Scientist: The target is a cupin from Turicibacter. Its sequence, possibly a single domain, is: MSEQNQFYKLKSLNEAQRVIASNSKFRTVYFKFDVGRGLPKHSHNGYATIYVIKGEIGMSFSDGQSYELLTGDFLSFDARVEHDVLATLESEILVTISESLD

The starting binder is a 120-residue nanobody: QVQLQESGGGSVQAGGSLRLSCVASGSGFRFYVMDWYRQAPGKQRELVAGIFADGKAYYGDFVKGRFTISRDNAKNTVYLQMDSLKPEDTAVYYCAARHILTLSRDGAYWGHGTQVTVSS

The predicted pose of the binder on its target:
């Protein structure tokens, strides 16, 4: 590999959004949301994870499933099912998405 | 949901400079990766540059430091500064937007393009 590994102290981030990793196989993005903000309804032709670094979020899926995630919670899911993320407290999350299925 | 409008194209002599702009309409600009592509006659469309909302940028190999991409999230605008232009840079330049939480080009939004012509 020609690129150096990237190290992040996530607690030291003070930004609304940061791309943590991006390559042909996956992308990881850090988001910080104020209460009432989040990721609008969307989908991805692949799998994803969400990890709550701090705070509280709600997720709603178009198939009727819903989840409440608190600090330290982790969800792995089929991102092809349309979903949204809503911060119910000021929150910091990591979202990882896989390469597209085909 | 996103419409893109390029501007700033035109004709210039070799060695000159141009600055392209692309204005995005709609909400949620912060969730889009913004790219510039170009297509010369008889050639396939190729990546010129791209930029994430946090300012991290990447470039096609042929750019070799001559072009600089930037974005202004408050104005929903992405820019391409093109310096040291060569006749080989003659092409239609397209602005594209894709959601940051996707890795494919499926569902990308495209502008109509702006012509850049570089004379020797």
């Amino acid at each position: 590999m020609s690129e150096q590994n990237q190290f992040y102290k996530l607690k030291s981030l003070n930004e609304a959004q940061r791309v943590i990793a991006s390559n042909s196989k996956f992308r990881t993005v850090y988001f910080k949301f104020d209460v009432g903000r989040g990721l609008p309804k969307h989908s991805h032709n692949g799998y994803a994870t969400i990890y709550v670094i701090k705070g509280e979020i709600g997720m709603s899926f178009s198939d009727g499933q819903s989840y409440e995630l608190l600090t330290g919670d982790f969800l792995s899911f089929d991102a092809r099912v349309e979903h949204d993320v809503l911060a119910t407290l000021e929150s910091e999350i990591l979202v990882t998405i896989s390469e597209s299925l085909d | 949901q996103v419409q893109l409008q390029e501007s700033g194209g035109g004709s210039v002599q070799a060695g000159g400079s141009l600055r392209l702009s692309c204005v995005a309409s709609g909400s949620g600009f912060r969730f889009y990766v913004m790219d510039w592509y170009r297509q010369a006659p008889g050639k396939q469309r190729e990546l010129v540059a791209g930029i994430f909302a946090d300012g991290k940028a990447y470039y096609g190999d042929f750019v070799k430091g001559r072009f600089t991409i930037s974005r202004d999230n408050a104005k929903n605008t992405v820019y391409l500064q093109m310096d040291s232009l060569k006749p080989e840079d003659t092409a239609v330049y397209y602005c594209a937007a894709r959601h940051i939480l996707t890795l494919s080009r499926d569902g990308a939004y495209w502008g109509h393009g702006t012509q850049v012509t570089v004379s020797s």

Numbering is sequential along each chain, with no antibody scheme. Where is the site?

Colleague: It spans target strands carrying Q17 to V19, F26 to F33, L39, V95 and I97, plus loop residues such as P40, H42 and H44. These structures are models, so every effect on binding is a prediction, not a measurement.

Scientist: The starting binder is the current lead. Its L101 packs against target F31, L39, H42, V95 and I97, and its L103 against target F26, R27, I97 and E99. Is predicted binding lower or higher after L to H at position 101 and L to E at position 103?

Colleague: Much lower, and no reliable pose emerges. Polar groups probably suit these largely hydrophobic contacts poorly.

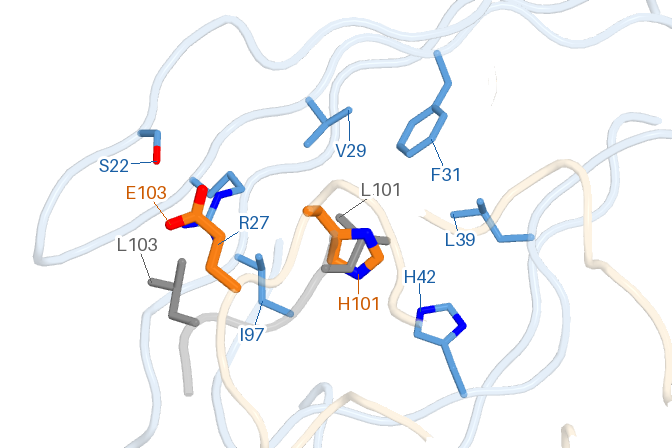
L to H at position 101 and L to E at position 103 near target F31 and I97, with old side chains gray, new ones orange and target residues blue. In every panel, a dashed line is a polar contact in that particular model; only those that persist from model to model count as bonds in the text.

Scientist: Binder A53 grazes target Q17, while binder D54 rests on target R18 and hydrogen-bonds to the V19 backbone. Is modelled binding diminished by A to P at position 53, D to Y at position 54 and L to M at position 101?

Colleague: Yes, severely, leaving the binder's placement uncertain. Proline may distort CDR2, and tyrosine removes a negative charge beside target R18, but the three replacements cannot be separated.

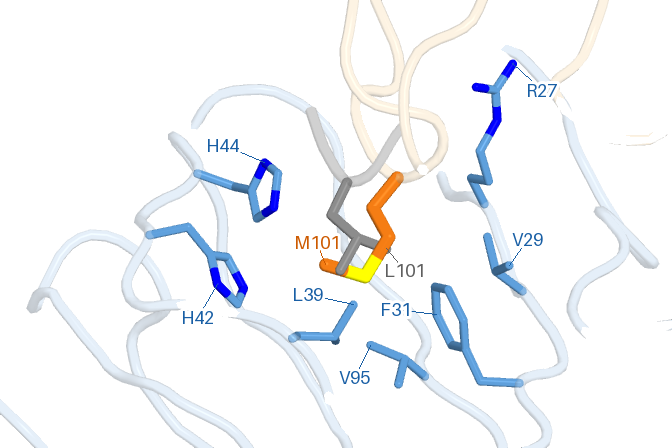
L to M at position 101, with target F31, L39 and V95.

Scientist: Binder F52 lies against target V19 and R27. Is a design with F to V at position 52 and L to S at position 103 expected to keep, gain or lose binding?

Colleague: Likely to lose a great deal, and it finds no convincing pose. Both side chains shrink, presumably giving up packing around target R27.

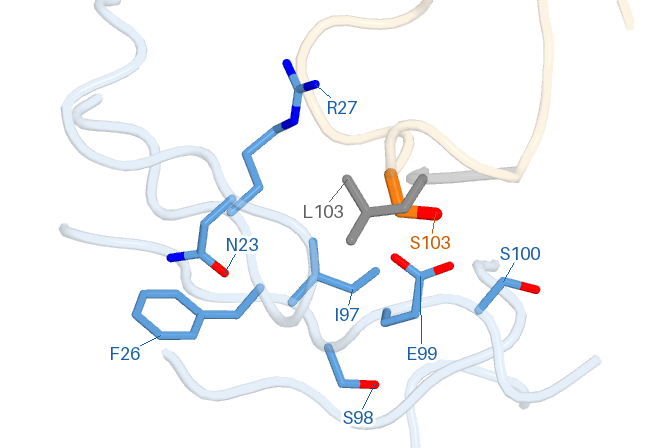
L to S at position 103, with target F26, R27 and I97.

Scientist: Binder T102 makes a backbone hydrogen bond to target R27, and binder S104 brushes target S100. In what direction, if any, would T to S at position 102 and S to N at position 104 move predicted binding?

Colleague: It stays about put. Binder S102 preserves the bond, which needs no particular side chain, and N104 has no lasting contact. Neighboring contacts shift, with binder H99 leaving target H42. Neither replacement is carried forward.

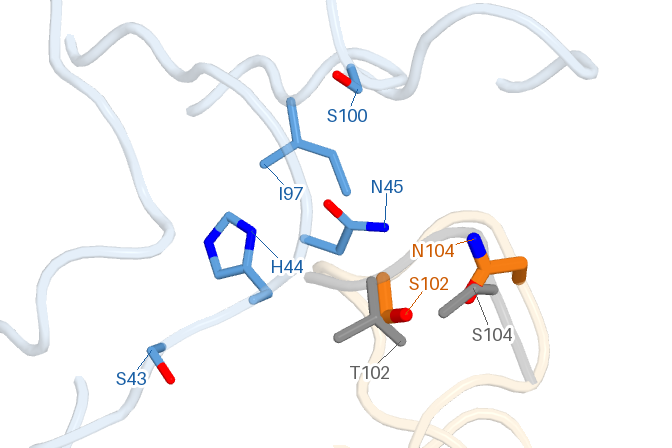
T to S at position 102 and S to N at position 104, with target H44 and S100.

Scientist: The binder's F31 nestles against the target's F31, F33, L39 and P40. With F to Y at position 31, D to L at position 54 and L to F at position 101, would modelled binding suffer?

Colleague: Yes, badly, with no dependable pose. An added hydroxyl and a bulkier ring may crowd the hydrophobic patch, while CDR2 also loses its aspartate.

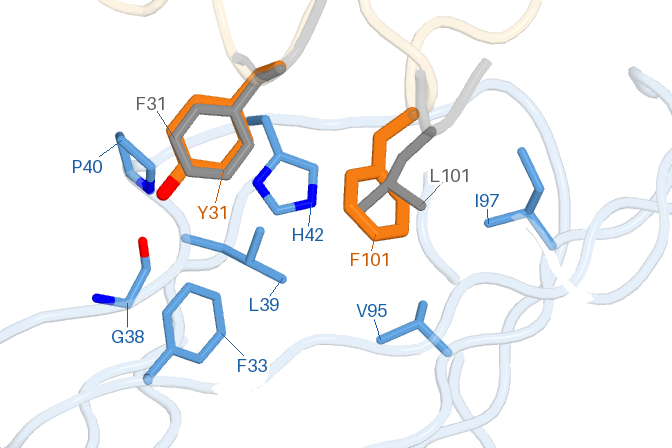
F to Y at position 31 and L to F at position 101, laid onto the earlier pose near target F33, L39 and I97.

Scientist: Take the two CDR3 leucines that share target I97. Is predicted binding lower or higher after L to V at position 101 and L to F at position 103?

Colleague: Lower, and the binder docks differently. Its V101 only skims target T88, while its F103 lies on target G58 to S60 and D84 to L86. Hydrophobicity alone seems insufficient to hold the original site; shape probably matters too.

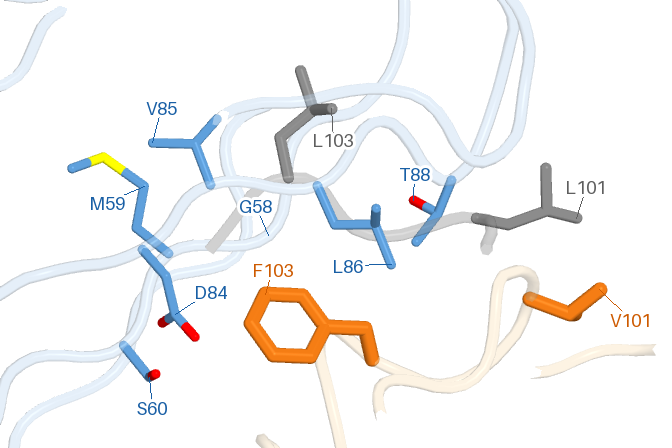
L to V at position 101 and L to F at position 103, with the old binder laid onto the new pose near target M59, L86 and T88.

Scientist: Back to the binder residues by target Q17 and R27. Is computed binding diminished by A to I at position 53, T to D at position 102 and L to M at position 103?

Colleague: No, it is essentially undiminished. Binder M103 keeps leucine's partners, plausibly because it is flexible and similar in size. Binder I53 packs on target Q17 and bonds to it through the backbone, while binder D102 trades the target R27 bond for contact with H44. Binder D54 loses its bond to target V19. Gains and losses may cancel, and the current lead stays.

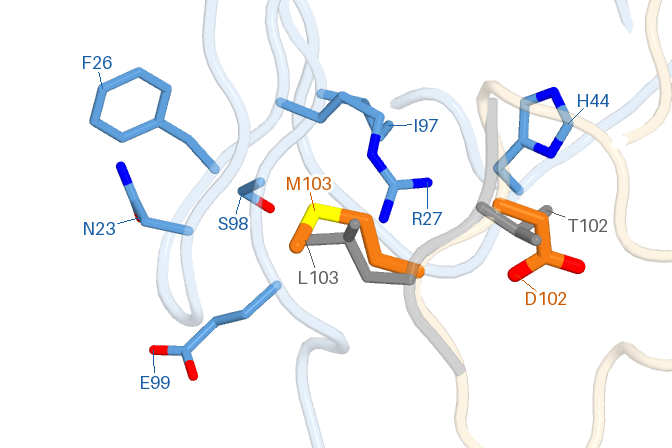
T to D at position 102 and L to M at position 103, with target F26, R27 and H44.

Scientist: Binder F52 covers target V19 and R27, and binder L101 the patch around target L39. Should F to A at position 52 with L to F at position 101 keep, gain or lose binding?

Colleague: It is predicted to lose heavily, with no trustworthy placement. Alanine strips away a packing surface, and phenylalanine may be too large. Either could be responsible.

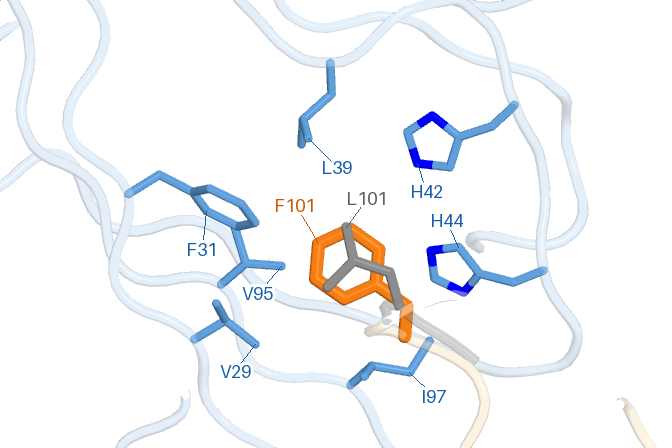
L to F at position 101, with target F31, L39 and I97.

Scientist: Binder R30 hydrogen-bonds through its backbone to target Q17, which binder A53 lightly touches. Which way would R to S at position 30 and A to G at position 53 move predicted binding?

Colleague: Upward, so this design becomes the current lead. Binder S30 and G53 make the same contacts as before, which leaves the gain unexplained. Smaller residues might let the loops settle more easily.

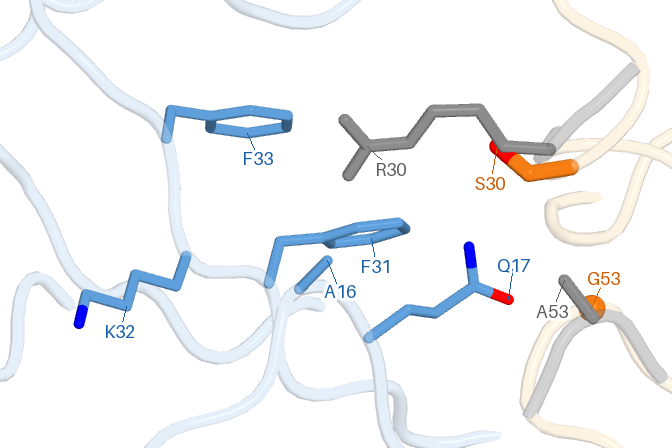
R to S at position 30 and A to G at position 53, with target Q17 and F31.

Scientist: In this lead, binder K56 grazes target Y8 and V19. Binder I100 packs on target R27 and V29, with a backbone bond to R27. With K to Y at position 56 and I to L at position 100, would modelled binding suffer?

Colleague: Yes, it would. Binder Y56 finds no stable partner, while L100 keeps the bond and packs on target Q17, V29 and F31. Tyrosine may be the poorer fit, but the pair doesn't establish that.

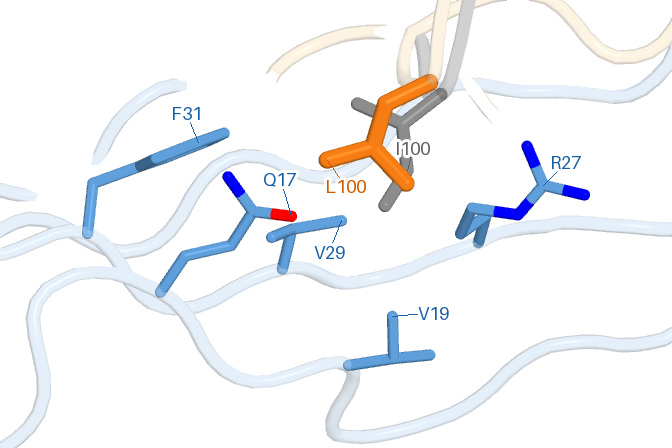
I to L at position 100, with target Q17, V29 and F31.

Scientist: Binder I100 and T102 both offer backbone bonds to target R27. Is predicted binding lower or higher after I to D at position 100 and T to Y at position 102?

Colleague: Far lower, without a settled pose. Burying a charge against target V29 is probably costly, and tyrosine may crowd the loop.

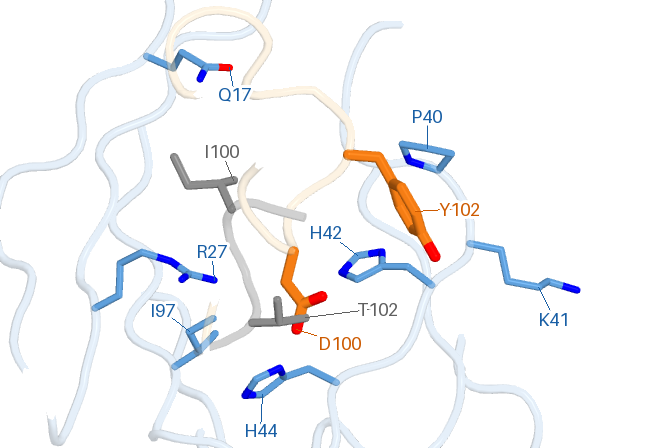
I to D at position 100 and T to Y at position 102, with target R27 and H44.

Scientist: Binder L103 now contacts target K25 to R27 and I97 to E99, next to the bond from binder T102. Is computed binding diminished by T to M at position 102 and L to I at position 103?

Colleague: Yes, diminished. The bond survives and binder I103 keeps most partners, but binder L101 leaves target L39 and packs on H44. The altered side chains may nudge the loop out of its best fit.

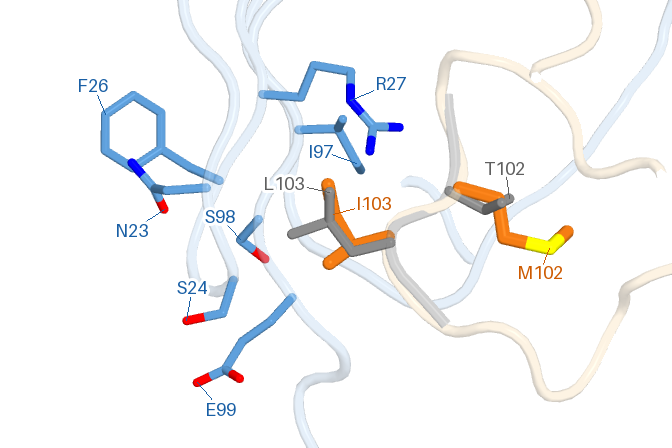
T to M at position 102 and L to I at position 103, with target F26, R27 and I97.

Scientist: Binder F31 sits on target F31, F33 and L39. Is F to E at position 31, with L to F at position 103 by target F26, expected to keep, gain or lose binding?

Colleague: Likely to lose a lot. Binder E31 abandons that patch and just brushes target Q17, whereas F103 retains most of leucine's contacts. That points toward the lost aromatic packing, without isolating it.

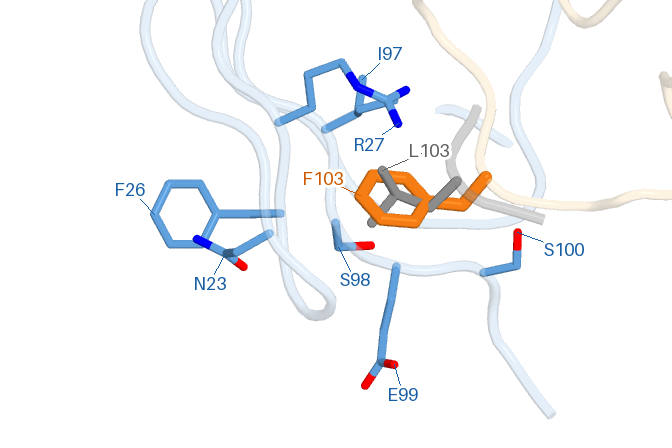
L to F at position 103, with target F26, R27 and I97.

Scientist: Binder D54 meets target R18 and the V19 backbone, while binder K56 makes only glancing contact. Where would D to N at position 54 and K to R at position 56 move predicted binding?

Colleague: Downward. Binder N54 bonds instead to target E15 and the Q17 backbone, and binder R56 presses against target R18. Removing a negative charge and bringing a positive one close to that arginine is probably unfavorable.

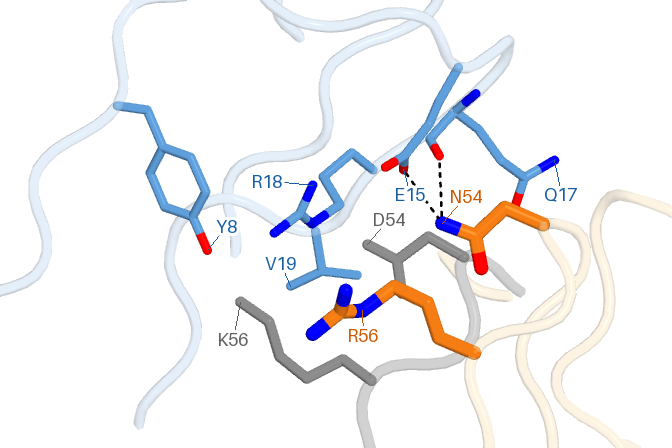
D to N at position 54 and K to R at position 56, with target E15, Q17 and R18.

Scientist: Binder I100 and L101 together cover target V29, F31, L39, V95 and I97. With I to Q at position 100 and L to R at position 101, would modelled binding suffer?

Colleague: Yes, greatly, and no clear pose remains. This nonpolar surface presumably cannot repay the cost of stripping water from an amide and a charge.

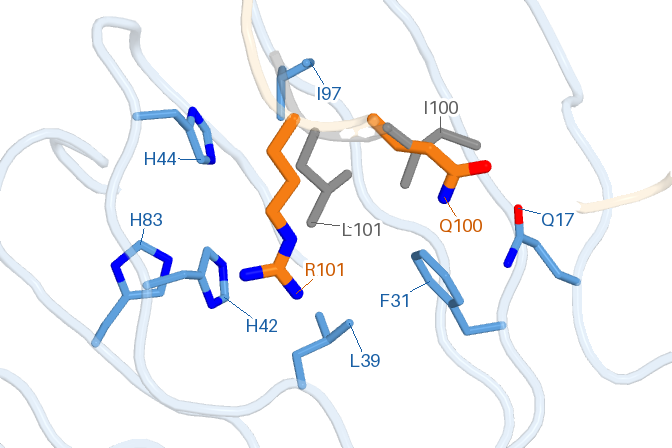
I to Q at position 100 and L to R at position 101, laid onto the earlier pose near target F31, L39 and H42.

Scientist: Binder H99 hardly touches target R27, and binder I100 rests on R27 and V29. Is predicted binding lower or higher after H to F at position 99 and I to L at position 100?

Colleague: Higher, making this the current lead. Binder F99 packs on target P40 and H42, while L100 keeps the backbone bond and covers target V29 and F31. Broader hydrophobic contact is the likely reason. The same leucine fared worse alongside binder Y56, so the accompanying replacement matters.

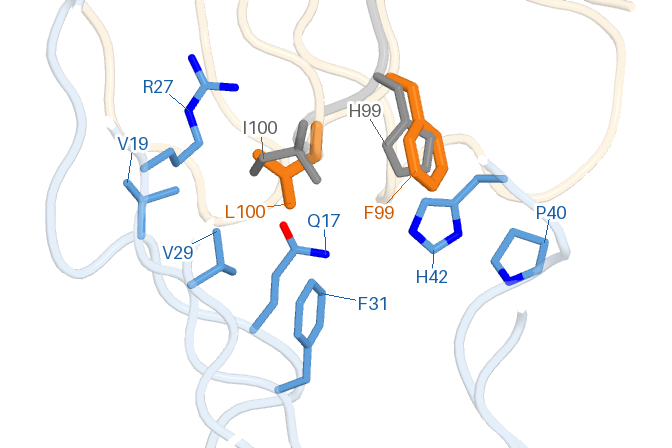
H to F at position 99 and I to L at position 100, with target V29, F31, P40 and H42.

Scientist: Binder D54 now touches target Q17, R18 and the V19 backbone, and binder L103 touches target F26, R27, H44, I97 and E99. Is computed binding diminished by D to Q at position 54 and L to W at position 103?

Colleague: Yes, sharply. Binder Q54 loses the hydrogen bond and only skims its neighbors. Binder W103 spreads over more of the target, but that extra contact apparently cannot compensate, and its bulk may itself be a burden.

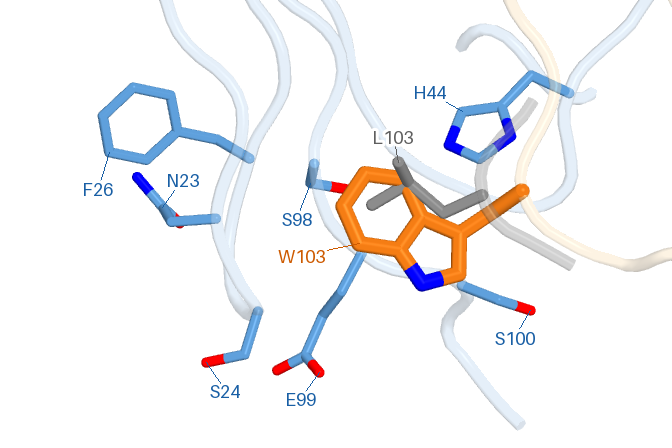
L to W at position 103, with target F26, H44 and E99.

Scientist: Binder K56 grazes target V19, binder R98 sits near the like charge of target R27, and binder T102 bonds to R27. Should K to Q at position 56, R to K at position 98 and T to S at position 102 keep, gain or lose binding?

Colleague: It is predicted to gain, and all three are carried forward. Binder Q56 hydrogen-bonds to the target V19 backbone. Binder K98, though still positive, no longer stays near target R27, probably easing repulsion. These changes may outweigh binder S102 losing the backbone bond and binder L103 leaving target E99.

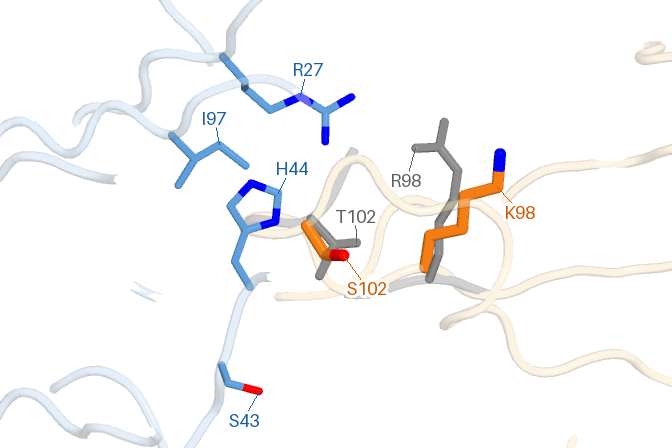
R to K at position 98 and T to S at position 102, with target R27 and H44.

Scientist: Which design is best overall?

Colleague: That last one, with a confidently modelled interface and predicted binding far better than the start. Its sequence is: QVQLQESGGGSVQAGGSLRLSCVASGSGFSFYVMDWYRQAPGKQRELVAGIFGDGQAYYGDFVKGRFTISRDNAKNTVYLQMDSLKPEDTAVYYCAAKFLLSLSRDGAYWGHGTQVTVSS

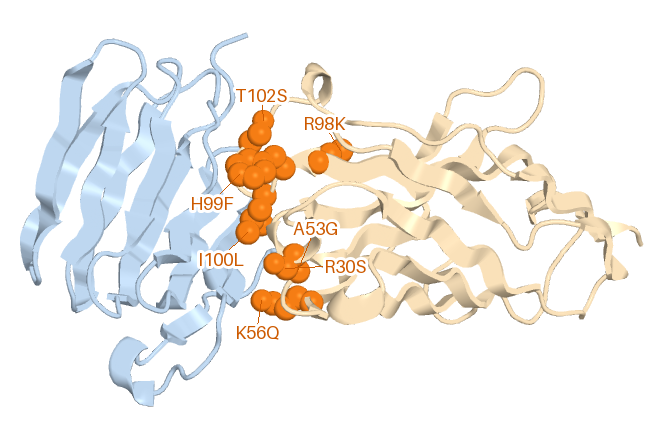
The final complex, with the target pale blue, the binder pale orange and side chains that differ from the start as orange spheres.

Scientist: What does this target want from a binder?

Colleague: The predictions favor a fitted hydrophobic center: binder L100 and L101 over target V29 and F31, and binder L103 against target F26, R27 and I97, where methionine also seems tolerated. They favor phenylalanines around it, with binder F31 on target F33 and L39, binder F52 on target V19 and R27, and binder F99 on target P40 and H42.

At the rim, they favor binder D54 and Q56 bonding to the target V19 backbone, and small residues at binder positions 30 and 53. They disfavor polar or charged side chains in the center, oversized rings at binder positions 101 and 103, shrinking binder F52, and positive charge close to target R18 or R27. Because replacements always come in groups, each single-position preference remains an inference.